# Nanobody design review: a type I restriction endonuclease M subunit

An arginine at the very end of the target sequence stood out in an otherwise largely acidic site, formed by helices, loops and a strand surface bearing histidine, leucine, lysine and tyrosine. The target was subunit M of a type I restriction endonuclease from Methylophilaceae, and the binder was a nanobody. All structures and binding outcomes here were computed, and none came from an assay.

Target sequence: MITATLKEHCDAHQLNITPFIDQYAYKQWGELSLDDIAANNDELNEVAGHVLGKYNLPTGEDIYIETSWSDVERYTVVMFCGER

Starting nanobody: QVQLVETGGGLVQAGGSLRLSCATSGFIFRLRSMGWYRQAPGKERELVASISPSGKTRYADSVKGRFTISRDNAKNTISLEMNSLKPDDTAVYYCNILRRDSYDDDNWGQGTQVTVSS

Folding the sequences together gives this model.
């Protein structure tokens, strides 16, 4: 799921966020500290958890890709960092 | 609404020990990784220890071997046992749901002051 604000920005600037989604899918968490990268990787082994990737758009803004899961649900959001 | 209440801080001499406690409410505690953070005057808040829902722990290098994080899923609490305290450990200590990056939510408690004198 992408926030409306980020979608409007990407449409207006013809930005494709697929490369960031691909990095995230391969557990390349982007512009996080080494400690935060390690925390993400540890979280992947939990039955309920939360991971976050951070990436910089060509237009200069930072975005998050964030996934939360439990035994009953899993969802992913792509958004501007300020929207979190 | 998430609530976090830190207790157990105080003034202690170098080499001493303290045990911090964090009471939580407003979220499903047993499903979330939790962390202890600290903030010294003029510095940014830093993660010192974390504990996963299954009990897996991680520690900042500066506190390894001296601090122990634990959780009690029945009471919805986490604790931080601090041994061999140093003046550099002086800070306000906060608990929270484990965060990534400096863009964390504003759901912080008031914290508990730890002051280590020489």
């Amino acid at each position: 799921m992408i926030t409306a604000t980020l979608k409007e920005h990407c449409d207006a600037h013809q930005l494709n966020i697929t490369p960031f989604i691909d990095q995230y899918a391969y557990k390349q968490w982007g512009e996080l500290s080494l400690d935060d990268i390690a925390a993400n990787n540890d979280e992947l082994n939990e039955v309920a958890g939360h991971v976050l990737g951070k990436y910089n758009l060509p237009t200069g803004e930072d975005i998050y890709i964030e996934t939360s899961w439990s035994d009953v649900e899993r969802y992913t959001v792509v958004m501007f960092c300020g929207e979190r | 609404q998430v609530q976090l209440v830190e207790t157990g801080g105080g003034l202690v001499q170098a080499g001493g020990s303290l045990r911090l406690s964090c009471a939580t409410s407003g979220f499903i505690f047993r499903l979330r990784s939790m962390g202890w953070y600290r903030q010294a005057p003029g510095k940014e808040r830093e993660l010192v220890a974390s504990i996963s829902p299954s009990g897996k722990t991680r520690y900042a290098d500066s506190v390894k071997g001296r601090f122990t994080i634990s959780r009690d899923n029945a009471k919805n609490t986490i604790s931080l046992e601090m041994n061999s305290l140093k003046p550099d450990d002086t800070a306000v200590y906060y608990c929270n749901i484990l965060r990534r990056d400096s863009y964390d939510d504003d759901n912080w408690g008031q914290g508990t002051q730890v002051t280590v004198s020489s």

Numbering runs sequentially along each chain, without an antibody scheme. Each candidate made one replacement in the parent, the best nanobody up to that point.

## 1. Leu98→Asp

Leu98, in CDR3, had no assignable contacts because the starting nanobody could not be placed reliably on the target. In the model, aspartate appeared to leave the nanobody better at binding, and this candidate became the parent. A defined complex emerged with Asp98 near the target's Asp36. Like charges should repel, so that contact did not explain the gain.

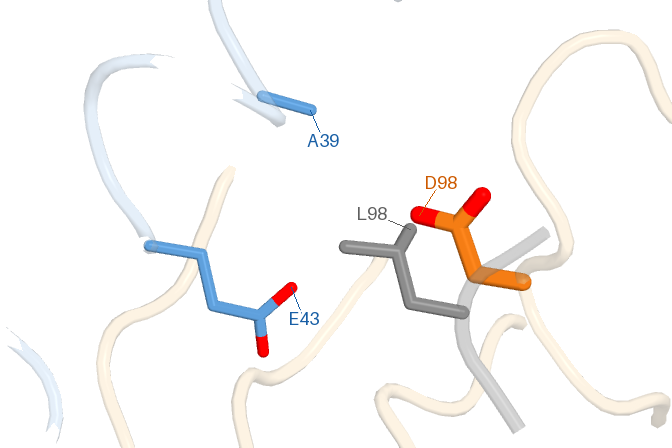
Leu98→Asp with target Ala39 and Glu43, showing the old side chain in gray, the new one in orange and target residues in blue. In every panel, a dashed line is a polar contact in that particular model; the description keeps to bonds found in a majority of the models.

## 2. Arg32→Leu

Arg32, in CDR1, only grazed the target's His50. Leucine was predicted to be highly detrimental to binding, and the parent was kept. The candidate had no dependable binding position. So slight a contact hardly explained this, though the arginine may have supported the loop or complemented the site's negative charge.

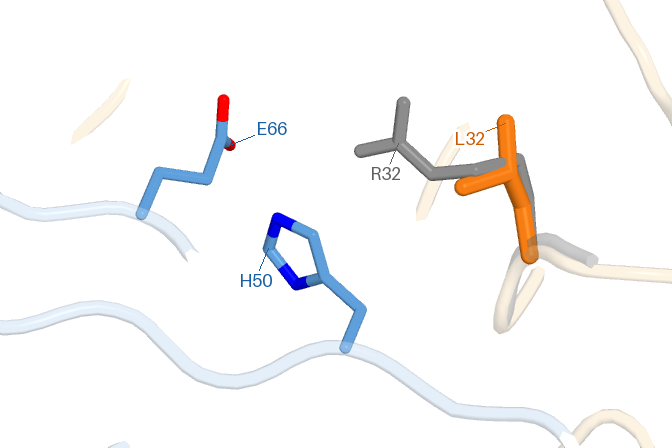
Arg32→Leu laid onto the parent's pose, with target His50 and Glu66.

## 3. Ser54→Gln

Ser54, in CDR2, hydrogen-bonded to the target's Glu46 through both backbone and side chain. With glutamine, predicted binding dropped sharply, and the replacement was discarded. The model no longer settled on a complex. A short serine can hold a carboxylate close to its own backbone, an arrangement that glutamine was probably too long to reproduce.

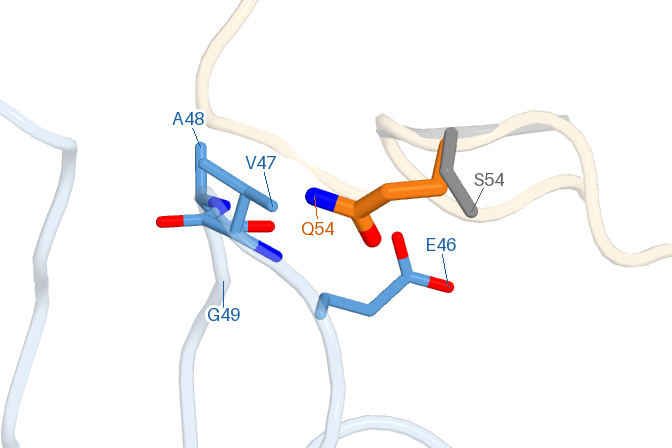
Ser54→Gln laid onto the parent's pose, with target Glu46, Val47, Ala48 and Gly49.

## 4. Tyr103→Leu

Tyr103, in CDR3, brushed the target's Tyr64. Leucine likely favored complex formation, according to the prediction, and was carried forward. It made no persistent target contact, so the reason was unclear; removing a bulky, little-used ring may have helped the loop settle.

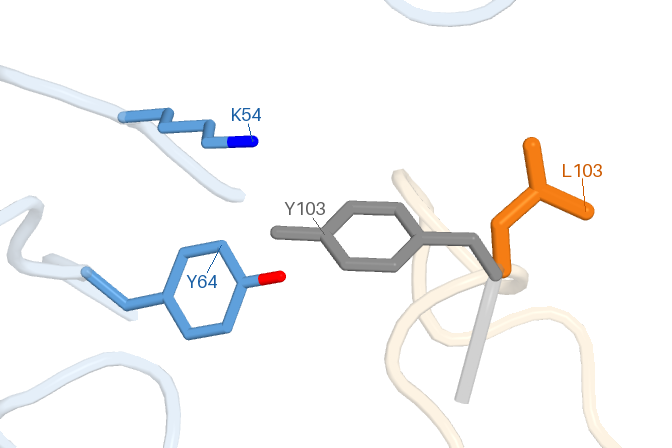
Tyr103→Leu with target Lys54 and Tyr64.

## 5. Arg99→Gln

Arg99, in CDR3, lay against the target's Arg84 and formed a backbone hydrogen bond to it. With glutamine there, recognition was expected to deteriorate greatly, so the parent stood. No reliable complex remained. Since glutamine offers the same backbone, the loss suggested a need for arginine's length or charge.

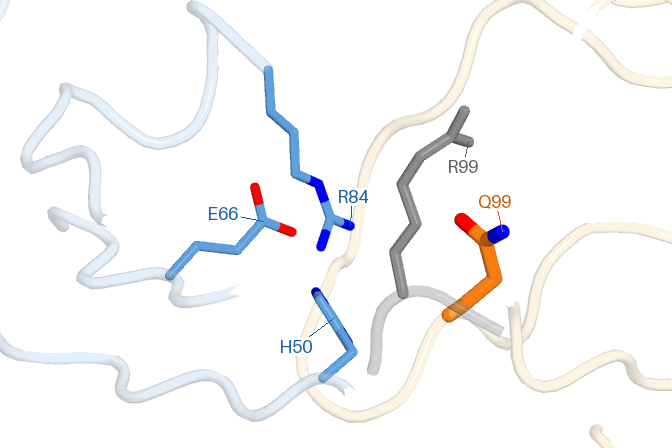
Arg99→Gln laid onto the parent's pose, with target His50, Glu66 and Arg84.

## 6. Arg100→Gln

Arg100, in CDR3, rested against the target's Asp36, Ala39 and Leu52 and formed a salt bridge with its Glu43. It also hydrogen-bonded to target Asn40, the His50 backbone and, through its own backbone, Arg84. In the model, glutamine appeared to leave the nanobody far worse at binding and was not kept. The pose became uncertain, probably because a shorter, neutral side chain could not sustain this network.

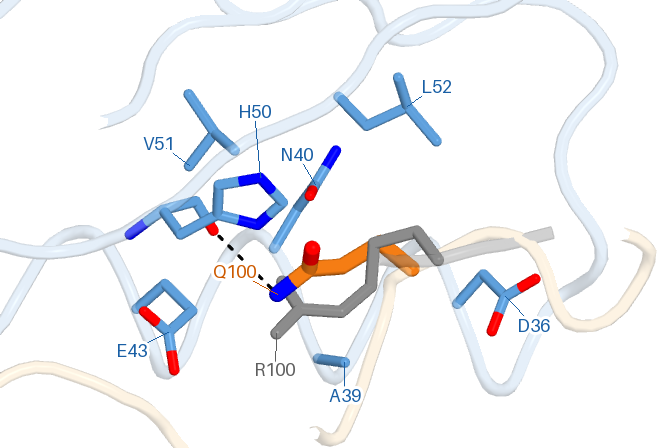
Arg100→Gln with target Asp36, Asn40, Glu43, His50 and their neighbors.

## 7. Leu31→Tyr

Leu31, in CDR1, sat against the target's Ser70. Tyrosine was computed to be beneficial for binding and joined the parent. It retained that contact, reached target Ala48 and hydrogen-bonded to target Asp71, suggesting that a hydroxyl-tipped ring suited these loops. In CDR3, a backbone hydrogen bond to target Arg84 shifted from the binder's Asp101 to its Ser102.

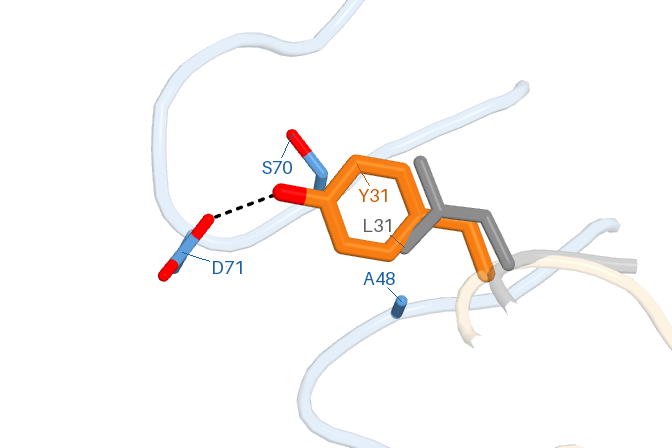
Leu31→Tyr with target Ala48, Ser70 and Asp71.

## 8. Arg100→Leu

Arg100 retained its network in the new parent and also leaned on the target's His50. Given leucine, modelled binding fell steeply, and arginine stayed. The candidate lacked a convincing pose. Leucine offers nonpolar surface but neither charge nor side-chain hydrogen bonds, which target Glu43 and Asn40 apparently called for.

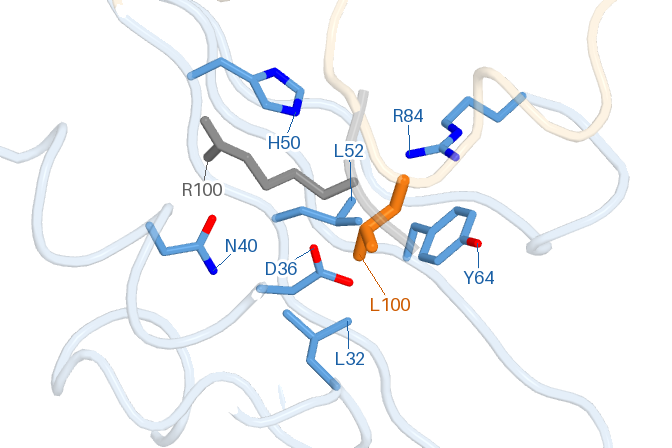
Arg100→Leu laid onto the parent's pose, with target residues including Asp36, Asn40, His50 and Leu52.

## 9. Leu103→Arg

Leu103 had no lasting contact with the target. Arginine was predicted to favor complex formation strongly, and this candidate became the parent. Arg103 packed against target Tyr64 and Cys81. The binder's Asp101 gained backbone hydrogen bonds to target Tyr64 and Arg84, taking over the latter from binder Ser102, while binder Asp106 gained a salt bridge to that same arginine. The long side chain may thus have helped seat much of CDR3.

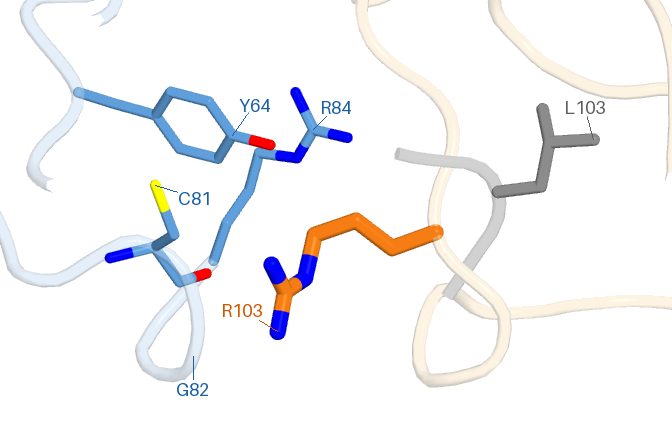
Leu103→Arg with target Tyr64, Cys81, Gly82 and Arg84.

## 10. Arg103→His

Arg103 lay across the target's Tyr64 and Cys81. With histidine in its place, recognition was expected to deteriorate markedly, and the parent was retained. His103 found no stable partner, and the salt bridge between binder Asp106 and target Arg84 disappeared. The compact, mostly neutral ring probably lacked the necessary reach or charge.

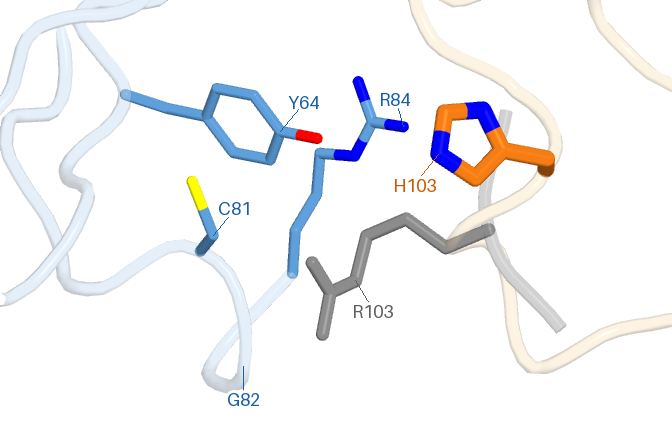
Arg103→His with target Tyr64, Cys81, Gly82 and Arg84.

## 11. Ser33→Tyr

Ser33, in CDR1, hydrogen-bonded to the target's Glu43. In the model, tyrosine appeared to make a much poorer binder and was set aside. The ring contacted target Ala39, Glu43 and His50 and hydrogen-bonded to the Ala39 backbone. Binder Tyr31 traded its packing against target Ala48 and Ser70 for contacts with Ser68 and Glu73. Binder Arg30 also paired with target Glu73, while binder Ser52 lost its hydrogen bond to target Glu46. Despite the new contacts, the added bulk seemed to displace the neighboring loops.

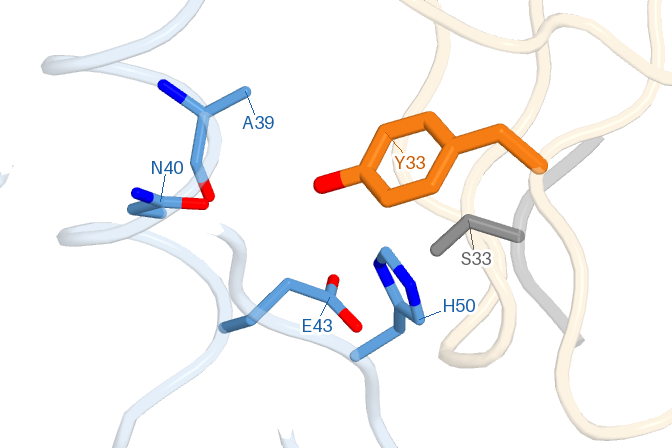
Ser33→Tyr with target Ala39, Asn40, Glu43 and His50.

## 12. Asp101→Gln

Asp101, in CDR3, nestled against the target's Leu32, Lys54 and Tyr64, with a salt bridge to the lysine and a hydrogen bond to the tyrosine. Its backbone bonded to target Tyr64, Arg84 and the like-charged Asp36. Glutamine was predicted to be severely detrimental to binding and was not adopted. No well-defined complex formed, plausibly because the neutral amide both removed the salt bridge and added length.

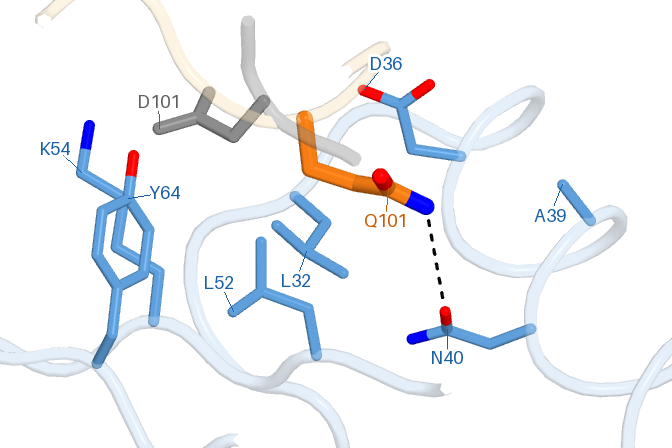
Asp101→Gln with target residues including Leu32, Asp36, Lys54 and Tyr64.

## 13. Asp101→Gly

This replacement removed the side chain that engaged target Leu32, Lys54 and Tyr64. Computed binding dropped far below that of the parent, which was kept. Gly101 preserved only backbone bonds to target Asp36 and Tyr64. Binder Ser102 gained a backbone bond to that tyrosine, but binder Arg103 lost its packing. The aspartate probably braced the loop as well as gripping the target.

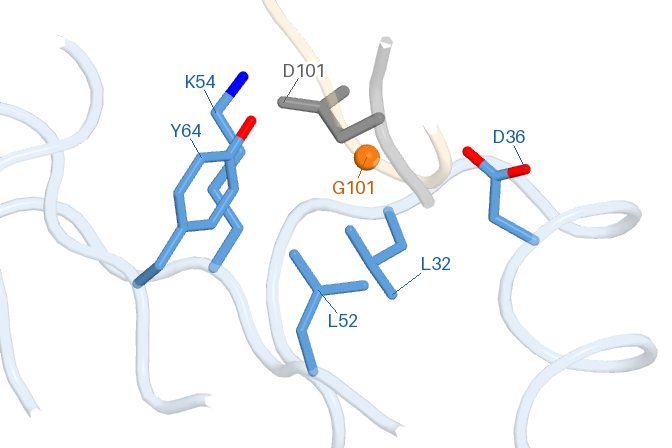
Asp101→Gly with target Leu32, Asp36, Leu52, Lys54 and Tyr64.

## 14. Arg103→Gln

Glutamine replaced the arginine that rested on target Tyr64 and Cys81. The prediction was that it strongly disfavored complex formation, so arginine remained. Like histidine, Gln103 held no consistent contact, and binder Asp106 lost its bridge to target Arg84. Flexibility and polarity alone were apparently insufficient.

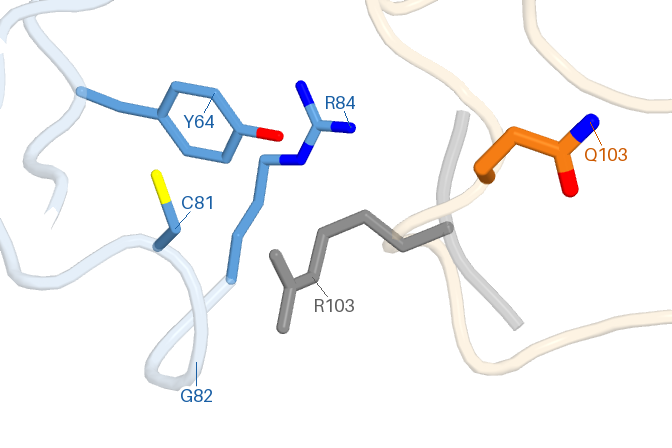
Arg103→Gln with target Tyr64, Cys81, Gly82 and Arg84.

## 15. Asp101→Glu

Glutamate lengthened by one carbon the side chain that paired with target Lys54 and Tyr64. Recognition was expected to deteriorate substantially, and the parent stood. Glu101 kept the salt bridge and side-chain hydrogen bond and even reached target Leu52, but lost its backbone bond to Tyr64. Binder Arg99 lost a backbone bond to target His50, and binder Arg103 lost its packing. Accommodating the extra length likely shifted the loop.

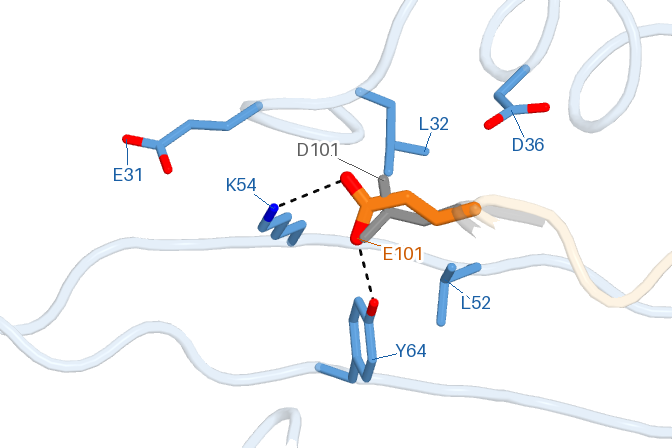
Asp101→Glu with target residues including Leu32, Leu52, Lys54 and Tyr64.

## 16. Arg100→Tyr

Arg100 linked the target's helical Asn40 and Glu43 with the strand carrying His50 and Leu52. In the model, tyrosine appeared to leave the nanobody much worse at binding and was discarded. The candidate could not be placed with confidence. A rigid, uncharged ring presumably could not match arginine's several hydrogen-bond donors and positive charge.

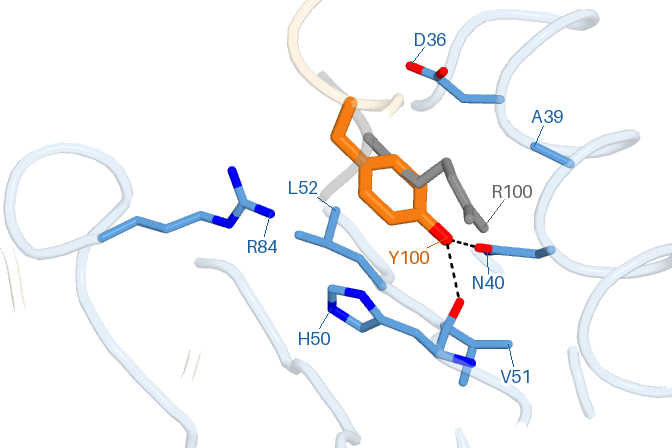
Arg100→Tyr with target residues including Asp36, Asn40, His50 and Leu52.

## 17. Arg100→Gln

This replacement recurred in a parent now carrying Tyr31 and Arg103, where Arg100 still paired with target Glu43. It was again predicted to be highly detrimental and was not kept. The pose was again unresolved, suggesting that gains elsewhere had not relieved the dependence on this arginine.

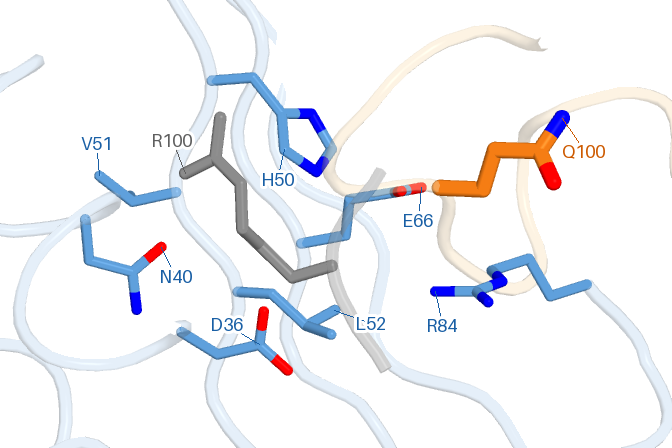
Arg100→Gln laid onto the parent's pose, with target residues including Asp36, Asn40, His50 and Arg84.

## 18. Asp106→Tyr

Asp106, in CDR3, formed a salt bridge with the target's Arg84. Given tyrosine, predicted binding dropped heavily, and aspartate stayed. The ring lay against the same arginine, but that contact seemed a poor substitute for charge pairing.

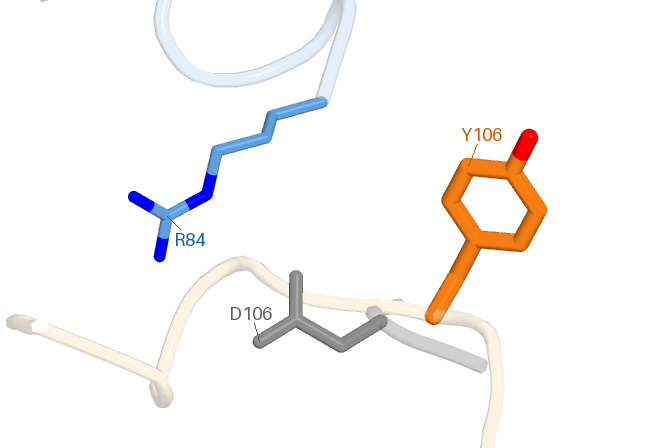
Asp106→Tyr with target Arg84.

## 19. Arg103→Tyr

The starting tyrosine returned in place of the arginine contacting target Tyr64 and Cys81. It was computed to disfavor complex formation strongly, leaving the parent unchanged. Tyr103 merely skimmed target Arg84, while binder Arg99 lost both its packing against that residue and its salt bridge to target Glu66. As with histidine and glutamine, the disturbance appeared to spread along CDR3.

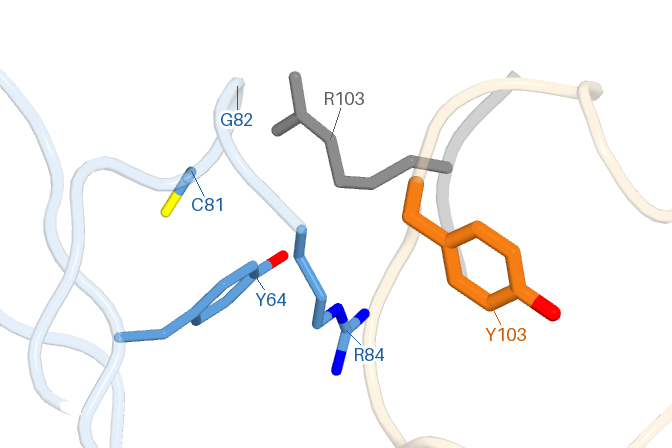
Arg103→Tyr with target Tyr64, Cys81, Gly82 and Arg84.

## What the predictions favored

The best design was candidate 9, carrying Leu31→Tyr/Leu98→Asp/Tyr103→Arg. It had a confidently modelled interface and was predicted to bind far better than the starting nanobody.

Final sequence: QVQLVETGGGLVQAGGSLRLSCATSGFIFRYRSMGWYRQAPGKERELVASISPSGKTRYADSVKGRFTISRDNAKNTISLEMNSLKPDDTAVYYCNIDRRDSRDDDNWGQGTQVTVSS

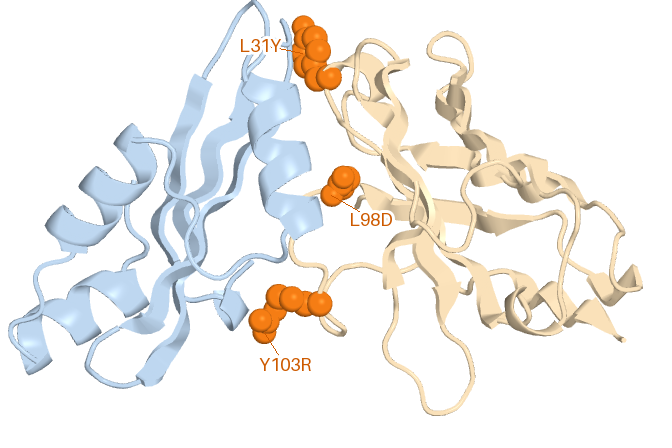
The final complex, with the target in pale blue, the binder in pale orange and the side chains of Leu31→Tyr/Leu98→Asp/Tyr103→Arg as orange spheres.

The predictions favored a CDR3 with precisely placed charges of both signs. The binder's Arg99 paired with target Glu66, its Arg100 with target Glu43, its Asp101 with target Lys54 and its Asp106 with target Arg84. At binder position 103, only arginine among the residues tried packed against target Tyr64 and Cys81. The binder's Asp98 and Arg32 were each preferred to leucine, for reasons their contacts did not reveal.

Around that core, the models favored tyrosine at binder position 31 and small serines at 33 and 54, all hydrogen-bonding to target acids. The binder's Lys56 and Arg58 paired with target Asp42, but neither was varied. The replacements to avoid, on these predictions, were those that neutralized the interface charges of CDR3, shortened or lengthened its Asp101, or put bulky side chains in place of the two serines, even where new contacts resulted.